# Side-chain changes in a nanobody designed against MacB

The target is the bacterial macrolide export ATP-binding/permease protein MacB.

Target sequence: MSNCLQLDHVDYAYGAAKILVLSDVSADFESGKMYAITGPSGAGKSTLLSLLAGLDAPSRGVVRFEGEDIAASGYAKHRREHVSLVFQDHNLIDYLTPEENLRLVSAKADMKILEELGLSREESKRNIMHLSGGQRQRVAVGRALVAPGRAILADEPTGSLDPEMTDEVIHLLQHAAHQIGKCVIVVTHSKRVADSADVVLRLRNKKLNRA

Starting nanobody, numbered sequentially: QVQLQESGGGLVQAGGSLRLSCAASERARGVAYLGWFRQGPGKEREFAAAIKYIGRKTYYADSVKGRFTISRDNDKNTVYLQMNSLKPDDTAVYYCAALGKLEAENVRSPSEWDYWGQGTQVTVSS

Structure prediction before any mutation:
């Protein structure tokens, strides 16, 4: 497996006080694997994910996609073509149907994939706002599955779900990694998610290490 | 590597019951379906049962419907086939299988399935 995303000696500091959040962080994330990034609240997990997504730039060091610095190839291109984001409160367009949301990233999305994501025909005809939280999250992960990018970056994707719905979201993330071959990186407080990942990393004391 | 290992086969009298297990490797987590196929003496490999992960929908061959039950234990990453009211015609090598893609055209077709176990013999005596 070749590396999909890399952190290369990354520092990150924020605010006028230059508060250091990440210090000399290096990590390789391979295609075909699901990674869980754990650590205490406020440790910088969401910051780390934002750097990998090209939503923010490191203070020092480089973020690479398939060996190339994402700053050199362009952050907007990286977000559009390389990565898909999944958030705890999903980033679906609420007044669109599930099919319409998927078609924003894949022209071939249709009713069949929605059935496989566990939506009935009737549920698939409703606006996202009328679905349960678990259904919406499965649609959000489904959108990331059909997107052309090779990486999925998920920020607490099960944080508001009951255990059964958590397991179904985890299953789709594992499917993305193991069956589609995407690089899946999940930041989470959930032991269930961490136990389901191929690799667990811990963010502590501004460093990222294998758990 | 997805690896599937069957167990629980053996000899049983007609009318009896047997429970097959299939332990799937951690790499198999995320496959869309797990299932069972069988191959009787001199016959082609044929569909017996499948279970879809999302929604837990089950599928059965007509010849086993009502007698066989497929189930799974997600924590153990194991799929089971409970076989009741066994008949001599149920004699076969039973194969565990996994289907990776979400959008299967025909889950009953062996050609749709990506990963296979080595099989376990079930023999039903009259």
């Amino acid at each position: 497996m070749s590396n999909c995303l890399q952190l290369d000696h990354v520092d990150y500091a924020y605010g006028a006080a230059k508060i250091l959040v990440l210090s000399d962080v290096s990590a390789d994330f391979e295609s075909g694997k699901m990674y869980a990034i754990t650590g205490p609240s406020g440790a910088g997990k969401s910051t780390l994910l934002s750097l990998l997504a090209g939503l923010d730039a490191p203070s020092r060091g480089v973020v690479r996609f398939e060996g190339e610095d994402i700053a050199a190839s362009g952050y907007a291109k990286h977000r559009r073509e390389h990565v898909s984001l999944v958030f705890q409160d999903h980033n679906l367009i609420d007044y669109l149907t599930p099919e319409e949301n998927l078609r924003l990233v894949s022209a071939k999305a249709d009713m069949k994939i929605l059935e496989e994501l566990g939506l009935s025909r009737e549920e698939s005809k409703r606006n996202i706002m009328h679905l349960s939280g678990g259904q919406r999250q499965r649609v959000a992960v489904g959108r990331a599955l059909v997107a052309p990018g090779r990486a999925i970056l998920a920020d607490e994707p099960t944080g508001s779900l009951d255990p059964e719905m958590t397991d179904e979201v985890i299953h789709l993330l594992q499917h993305a990694a193991h069956q589609i071959g995407k690089c899946v990186i999940v930041v989470t407080h959930s032991k269930r998610v961490a136990d389901s990942a191929d690799v667990v990393l811990r963010l502590r004391n501004k460093k990222l290490n294998r758990a | 590597q997805v690896q599937l290992q069957e167990s629980g086969g053996g000899l049983v009298q007609a009318g009896g019951s047997l429970r097959l297990s299939c332990a799937a490797s951690e790499r198999a987590r995320g496959v869309a379906y797990l299932g069972w196929f069988r191959q009787g003496p001199g016959k082609e490999r044929e569909f017996a049962a499948a279970i879809k992960y999302i929604g837990r929908k089950t599928y059965y061959a007509d010849s086993v419907k009502g007698r066989f039950t497929i189930s799974r234990d997600n924590d153990k990453n194991t799929v089971y086939l409970q076989m009741n009211s066994l008949k001599p015609d149920d004699t076969a090598v039973y194969y565990c299988a996994a289907l990776g893609k979400l959008e299967a055209e025909n889950v009953r077709s062996p050609s749709e399935w990506d990963y296979w176990g080595q099989g376990t013999q079930v023999t039903v005596s009259s």

Binding was not measured; all structures and outcomes here are computed predictions.

1. After Gly30 to Gln in CDR1, the binder is predicted to show a large loss in affinity relative to the template (the best design so far, here the starting nanobody). The Gly30 backbone hydrogen-bonds to target His175. The variant cannot be placed reliably on the target, so crowding by the added side chain is only a possible explanation. Gly30 stays.

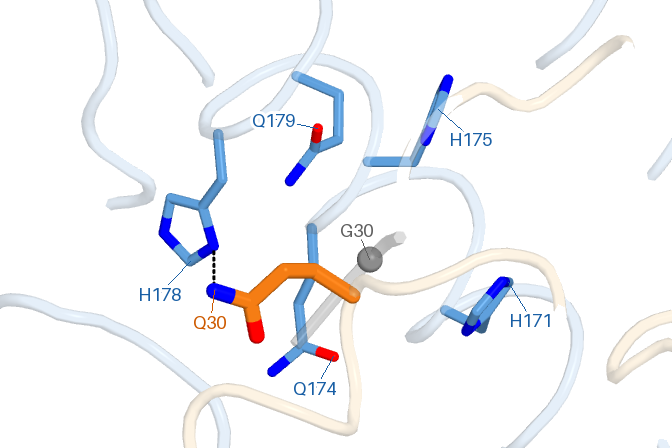
Gly30 to Gln near target His171, His175 and His178, with the old residue in gray, the new one in orange and target residues in blue. Dashes in these pictures mark polar contacts in a single prediction; the text goes by what most predictions agree on, which may be fewer bonds.

2. For the binder in complex with the target, Glu103 to Ile in CDR3 is modelled as an affinity-enhancing change. Glu103 rests against target Lys112 and Ile113 but brings its negative charge close to target Asp110. Isoleucine contacts all of these residues, probably preserving the fit while removing the repulsion. Ile103 joins the template.

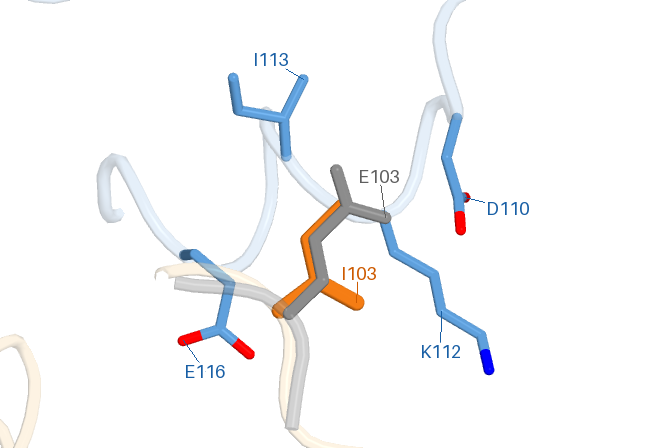
Glu103 to Ile beside target Asp110, Lys112 and Ile113.

3. Gly55 to Thr in CDR2: a worse predicted binder. The backbone hydrogen bond to target Glu168 disappears, and threonine only grazes target Glu115, Glu116 and Gly118. Binder Tyr53 also loses contact with Glu168, suggesting that a side chain branched so near the backbone displaces the loop. The template is unchanged.

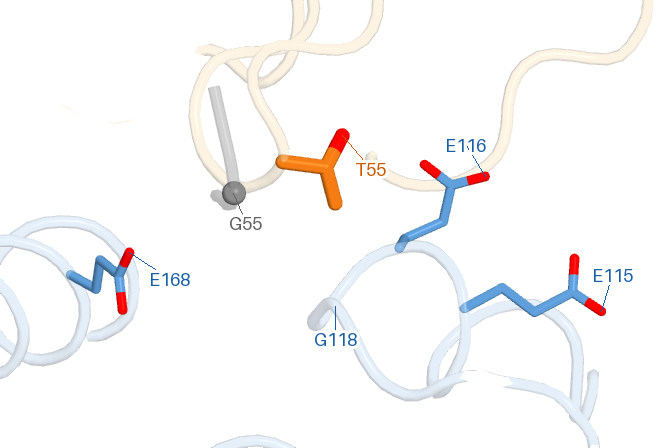
Gly55 to Thr with target Glu115, Glu116, Gly118 and Glu168.

4. After Tyr53 to Asn in CDR2, affinity is expected to fall far below that of the template. Tyrosine lies against target Glu168 and His171, whereas the smaller asparagine reaches only His171. In CDR1, hydrogen bonds from Arg27 to the target Gly32 backbone and from the Arg29 backbone to target His178 are lost, and Arg29 bonds to His171 instead. The ring may therefore help seat both loops, and it is retained.

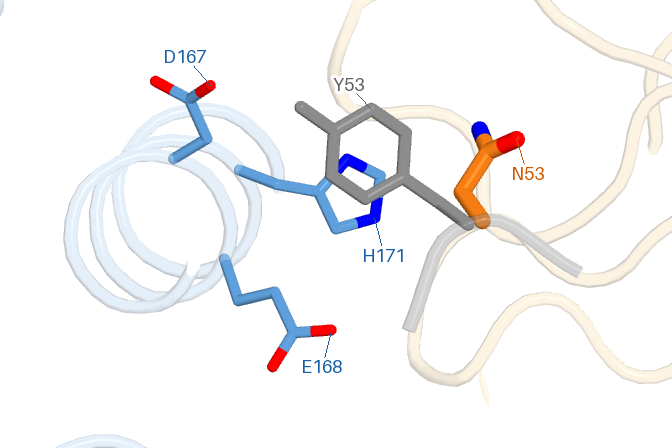
Tyr53 to Asn near target Asp167, Glu168 and His171.

5. In the complex, Lys52 to Arg in CDR2 is predicted to enhance affinity. Both residues form a salt bridge with target Glu116. Arginine makes less packing contact there but adds a hydrogen bond to the target Glu115 backbone, which lysine makes in the starting design but not in the template. Its broader charged group plausibly serves both partners more easily. Arg52 is carried forward.

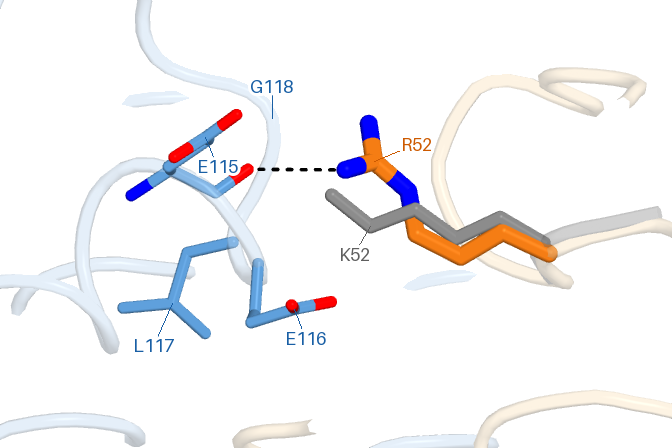
Lys52 to Arg beside target Glu115 and Glu116.

6. Tyr33 to Arg in CDR1, together with Gly55 to Arg in CDR2: a better predicted binder. At position 33, a salt bridge with target Glu116 replaces a hydrogen bond and packing. Arg55 preserves the backbone bond to target Glu168, although it sits near the like charge of target Arg138. Elsewhere in the binder, Arg52 settles against Glu116, Lys57 gains a salt bridge with target Glu115, and Tyr115 loses its hydrogen bond to target Gln179. Better charge matching with this acidic patch is a likely cause, but neither change can be credited alone. Both enter the template.

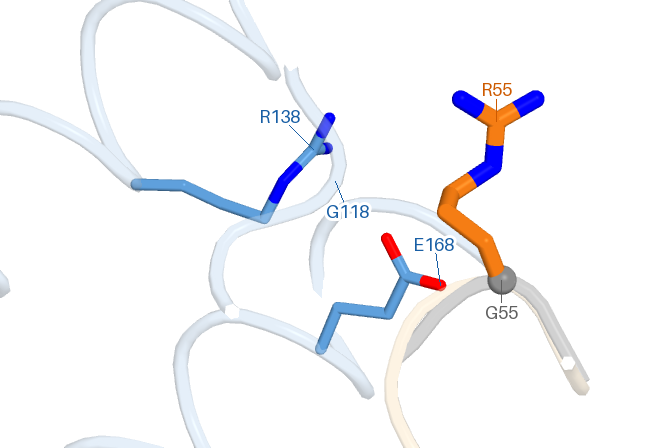
Gly55 to Arg with target Gly118, Arg138 and Glu168.

7. After Gly30 to Arg, the binder shows a large computed loss in affinity. Arginine contacts target Gln174, hydrogen-bonds to target His178 and pairs with target Asp198, while binder Arg55 gains a salt bridge with target Glu164. However, the backbone bonds from binder positions 30 and 31 to target His175 and His171 vanish, and that of Arg29 moves from His178 to His171. The new contacts apparently cannot compensate for unseating the CDR1 backbone. Gly30 remains.

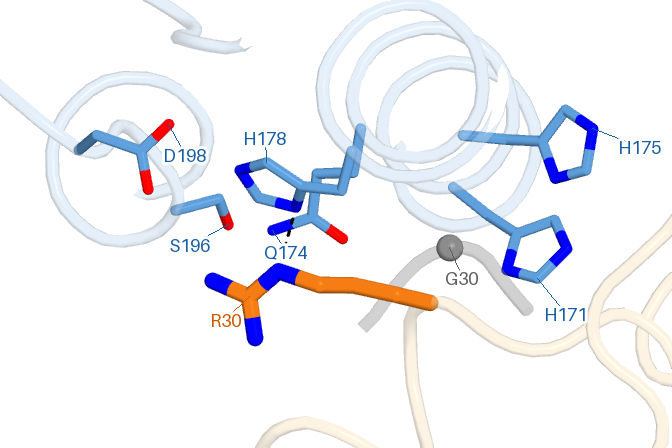
Gly30 to Arg among target Gln174, His175, His178 and Asp198.

8. For the modelled complex, Tyr53 to Lys is an affinity-reducing change. Like asparagine, lysine keeps contact with target His171 but not Glu168. The binder's Arg29 backbone again switches from target His178 to His171, and Val31 loses its own backbone bond to His171. A flexible chain seems a poor substitute for the flat ring, even with a charge opposite to that of Glu168. The template keeps Tyr53.

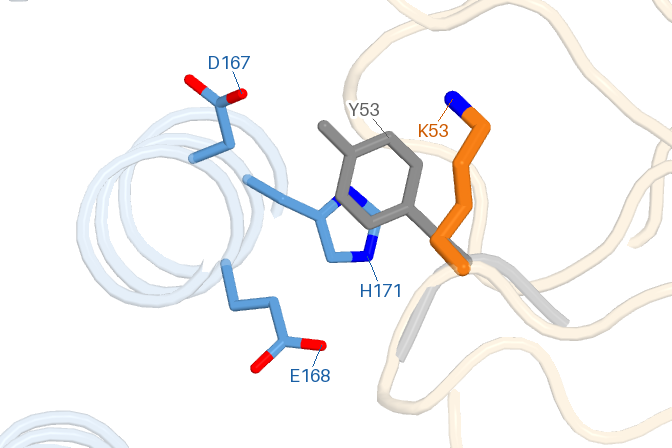
Tyr53 to Lys near target Asp167, Glu168 and His171.

9. Arg55 to Tyr: a worse binder in the prediction. Tyrosine retains the backbone bond to target Glu168, lies against target Gly118, Arg138 and Glu168, and hydrogen-bonds to Arg138. These apparently favorable contacts do not explain the result. Positive charge may be useful near the target's acidic residues, and Arg55 stays.

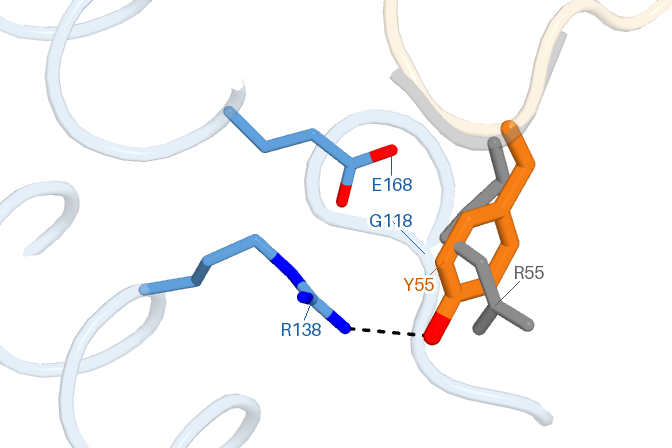
Arg55 to Tyr with target Gly118, Arg138 and Glu168.

10. After Arg27 to Pro in CDR1 and Arg55 to Leu in CDR2, the binder is expected to lose affinity relative to the template. Proline gives up the hydrogen bond to the target Gly32 backbone and only brushes target His178 and Gln179. Leucine keeps the backbone bond to target Glu168 and touches target Gly118. Binder Tyr53 and Ile54 lose contact with target Glu168 and His171, respectively, and framework Asp75 loses its salt bridge with target Arg192. Either change could be responsible, and neither is kept.

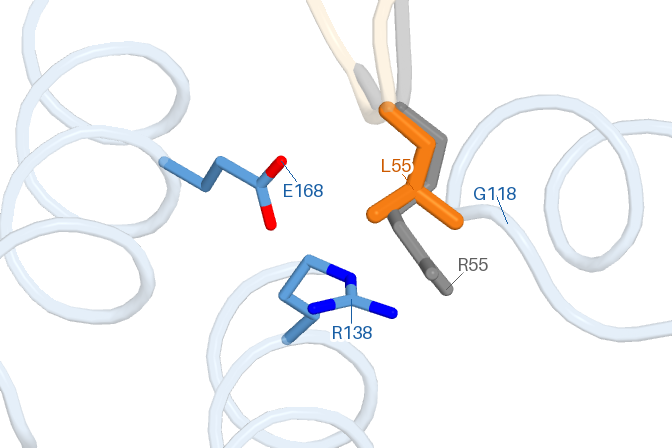
Arg55 to Leu with target Gly118, Arg138 and Glu168.

11. In the complex, Gly30 to Ser combined with Arg52 to Ser is predicted to reduce affinity. Ser30 keeps the backbone bond to target His175 and adds a hydrogen bond to target Gln179, but its neighbors Arg29 and Val31 lose their original backbone bonds. Ser52, short and uncharged, makes no lasting contact where arginine engages target Glu115 and Glu116. Both disturbances may contribute, and the pair is discarded.

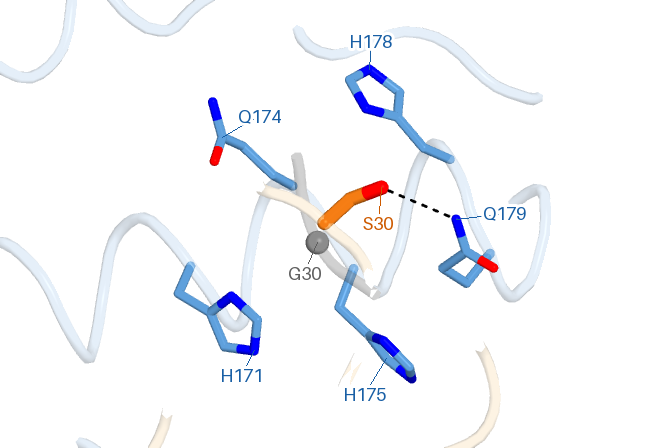
Gly30 to Ser among target Gln174, His175, His178 and Gln179.

12. Arg33 to Ile: a far worse predicted binder. The salt bridge with target Glu116 is lost, and isoleucine finds no stable partner. Binder Arg52 also loses its bond to the target Glu115 backbone, although binder Tyr115 regains its bond to target Gln179. This single change suggests that Glu116 needs a charged or polar partner at position 33. Arg33 is retained.

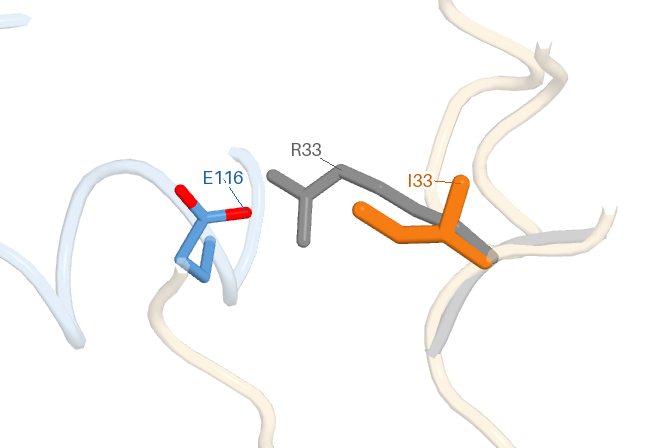
Arg33 to Ile opposite target Glu116.

13. After Arg29 to Asn in CDR1 and Lys57 to His in CDR2, computed affinity falls below that of the template. Asn29 preserves the backbone bond to target His178 but no longer lies against target Gln174. His57, shorter than lysine and usually neutral, loses the salt bridge with target Glu115. The bridge between binder Asp75 and target Arg192 also breaks. The effects cannot be separated, and the template stands.

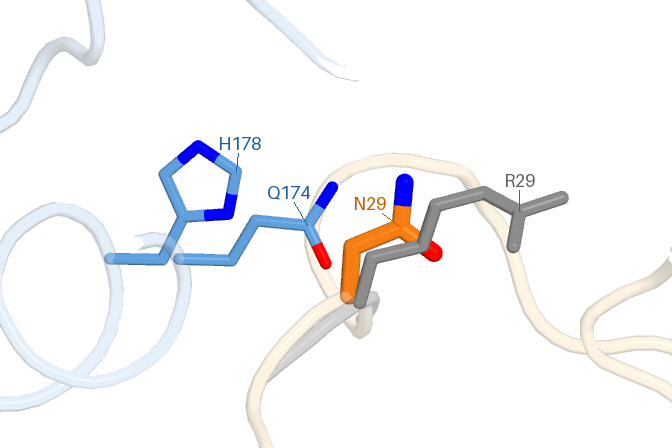
Arg29 to Asn beside target Gln174 and His178.

14. For the bound nanobody, Gly100 to Lys in CDR3 is modelled as an affinity-reducing change. A backbone hydrogen bond to target His175 is exchanged for contact with target Gln179, to which the binder's Arg27 backbone now also bonds. Glycine probably allows a close approach to His175 that lysine prevents. Gly100 stays.

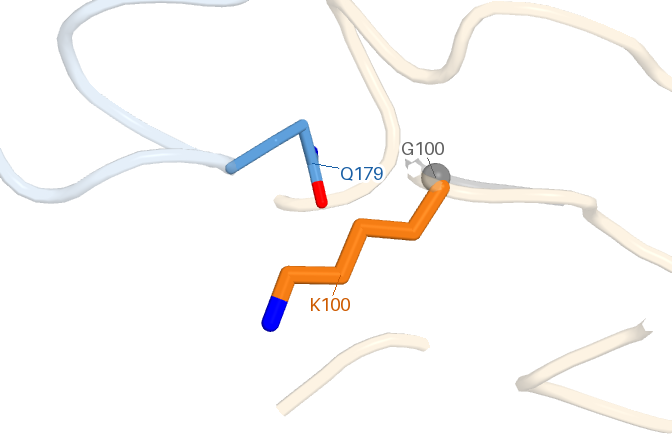
Gly100 to Lys near target Gln179.

15. Arg29 to Phe: a worse predicted binder. The ring spreads over target Ile170, His171 and Gln174, and binder Arg27 gains a salt bridge with target Asp198. Yet the backbone bond at position 29 moves from target His178 to His171, and binder Val31 loses its bond there. This rearrangement also accompanies the losses in trials 7, 8 and 11, so it may outweigh the added packing. The change is not kept.

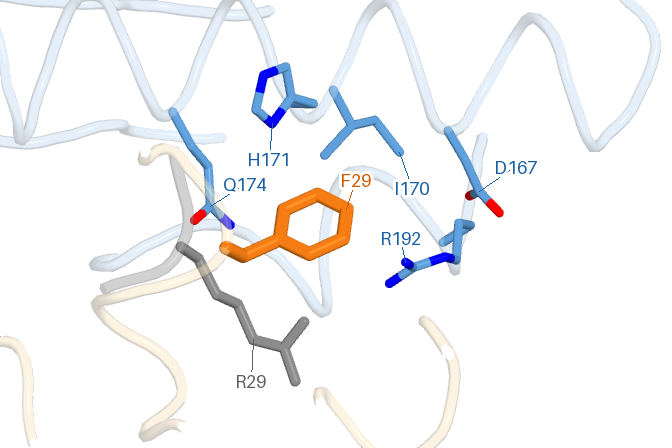
Arg29 to Phe with target Ile170, His171 and Gln174.

The best design is the template from trial 6, carrying Tyr33 to Arg, Lys52 to Arg, Gly55 to Arg and Glu103 to Ile. It is predicted to bind far better than the starting nanobody, and its interface is modelled with confidence.

Final sequence: QVQLQESGGGLVQAGGSLRLSCAASERARGVARLGWFRQGPGKEREFAAAIRYIRRKTYYADSVKGRFTISRDNDKNTVYLQMNSLKPDDTAVYYCAALGKLIAENVRSPSEWDYWGQGTQVTVSS

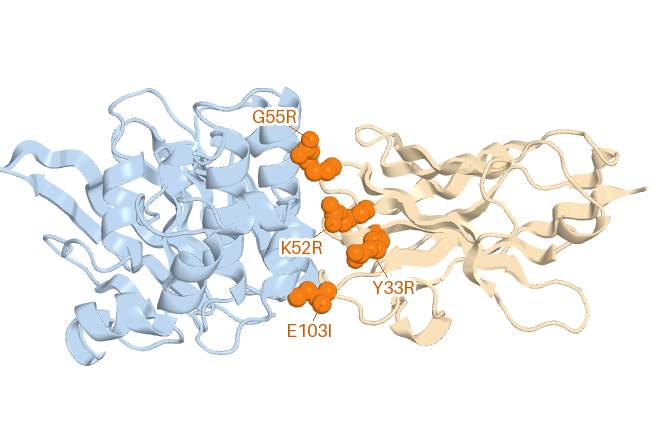
The final complex, with the target in pale blue, the binder in pale orange and side chains that differ from the start as orange spheres.

Against this target, the predictions favor long, positive side chains facing Glu115 and Glu116, supplied by binder Arg33, Arg52 and Lys57. They prefer isoleucine to glutamate at binder position 103, beside target Asp110. Around target Glu168 and His171 they favor the ring of Tyr53, and arginine over tyrosine at position 55. Binder Ile54 and Leu102 add nonpolar packing, though neither is varied.

The predictions also favor preserving the backbone hydrogen bonds from binder Arg29, Gly30, Val31 and Gly100 to target His171, His175 and His178. They argue against adding side chains at those glycines, placing threonine at position 55, or removing positive charge opposite the acidic patch. Extra side-chain contacts bring no predicted benefit in the trials where these backbone bonds are lost.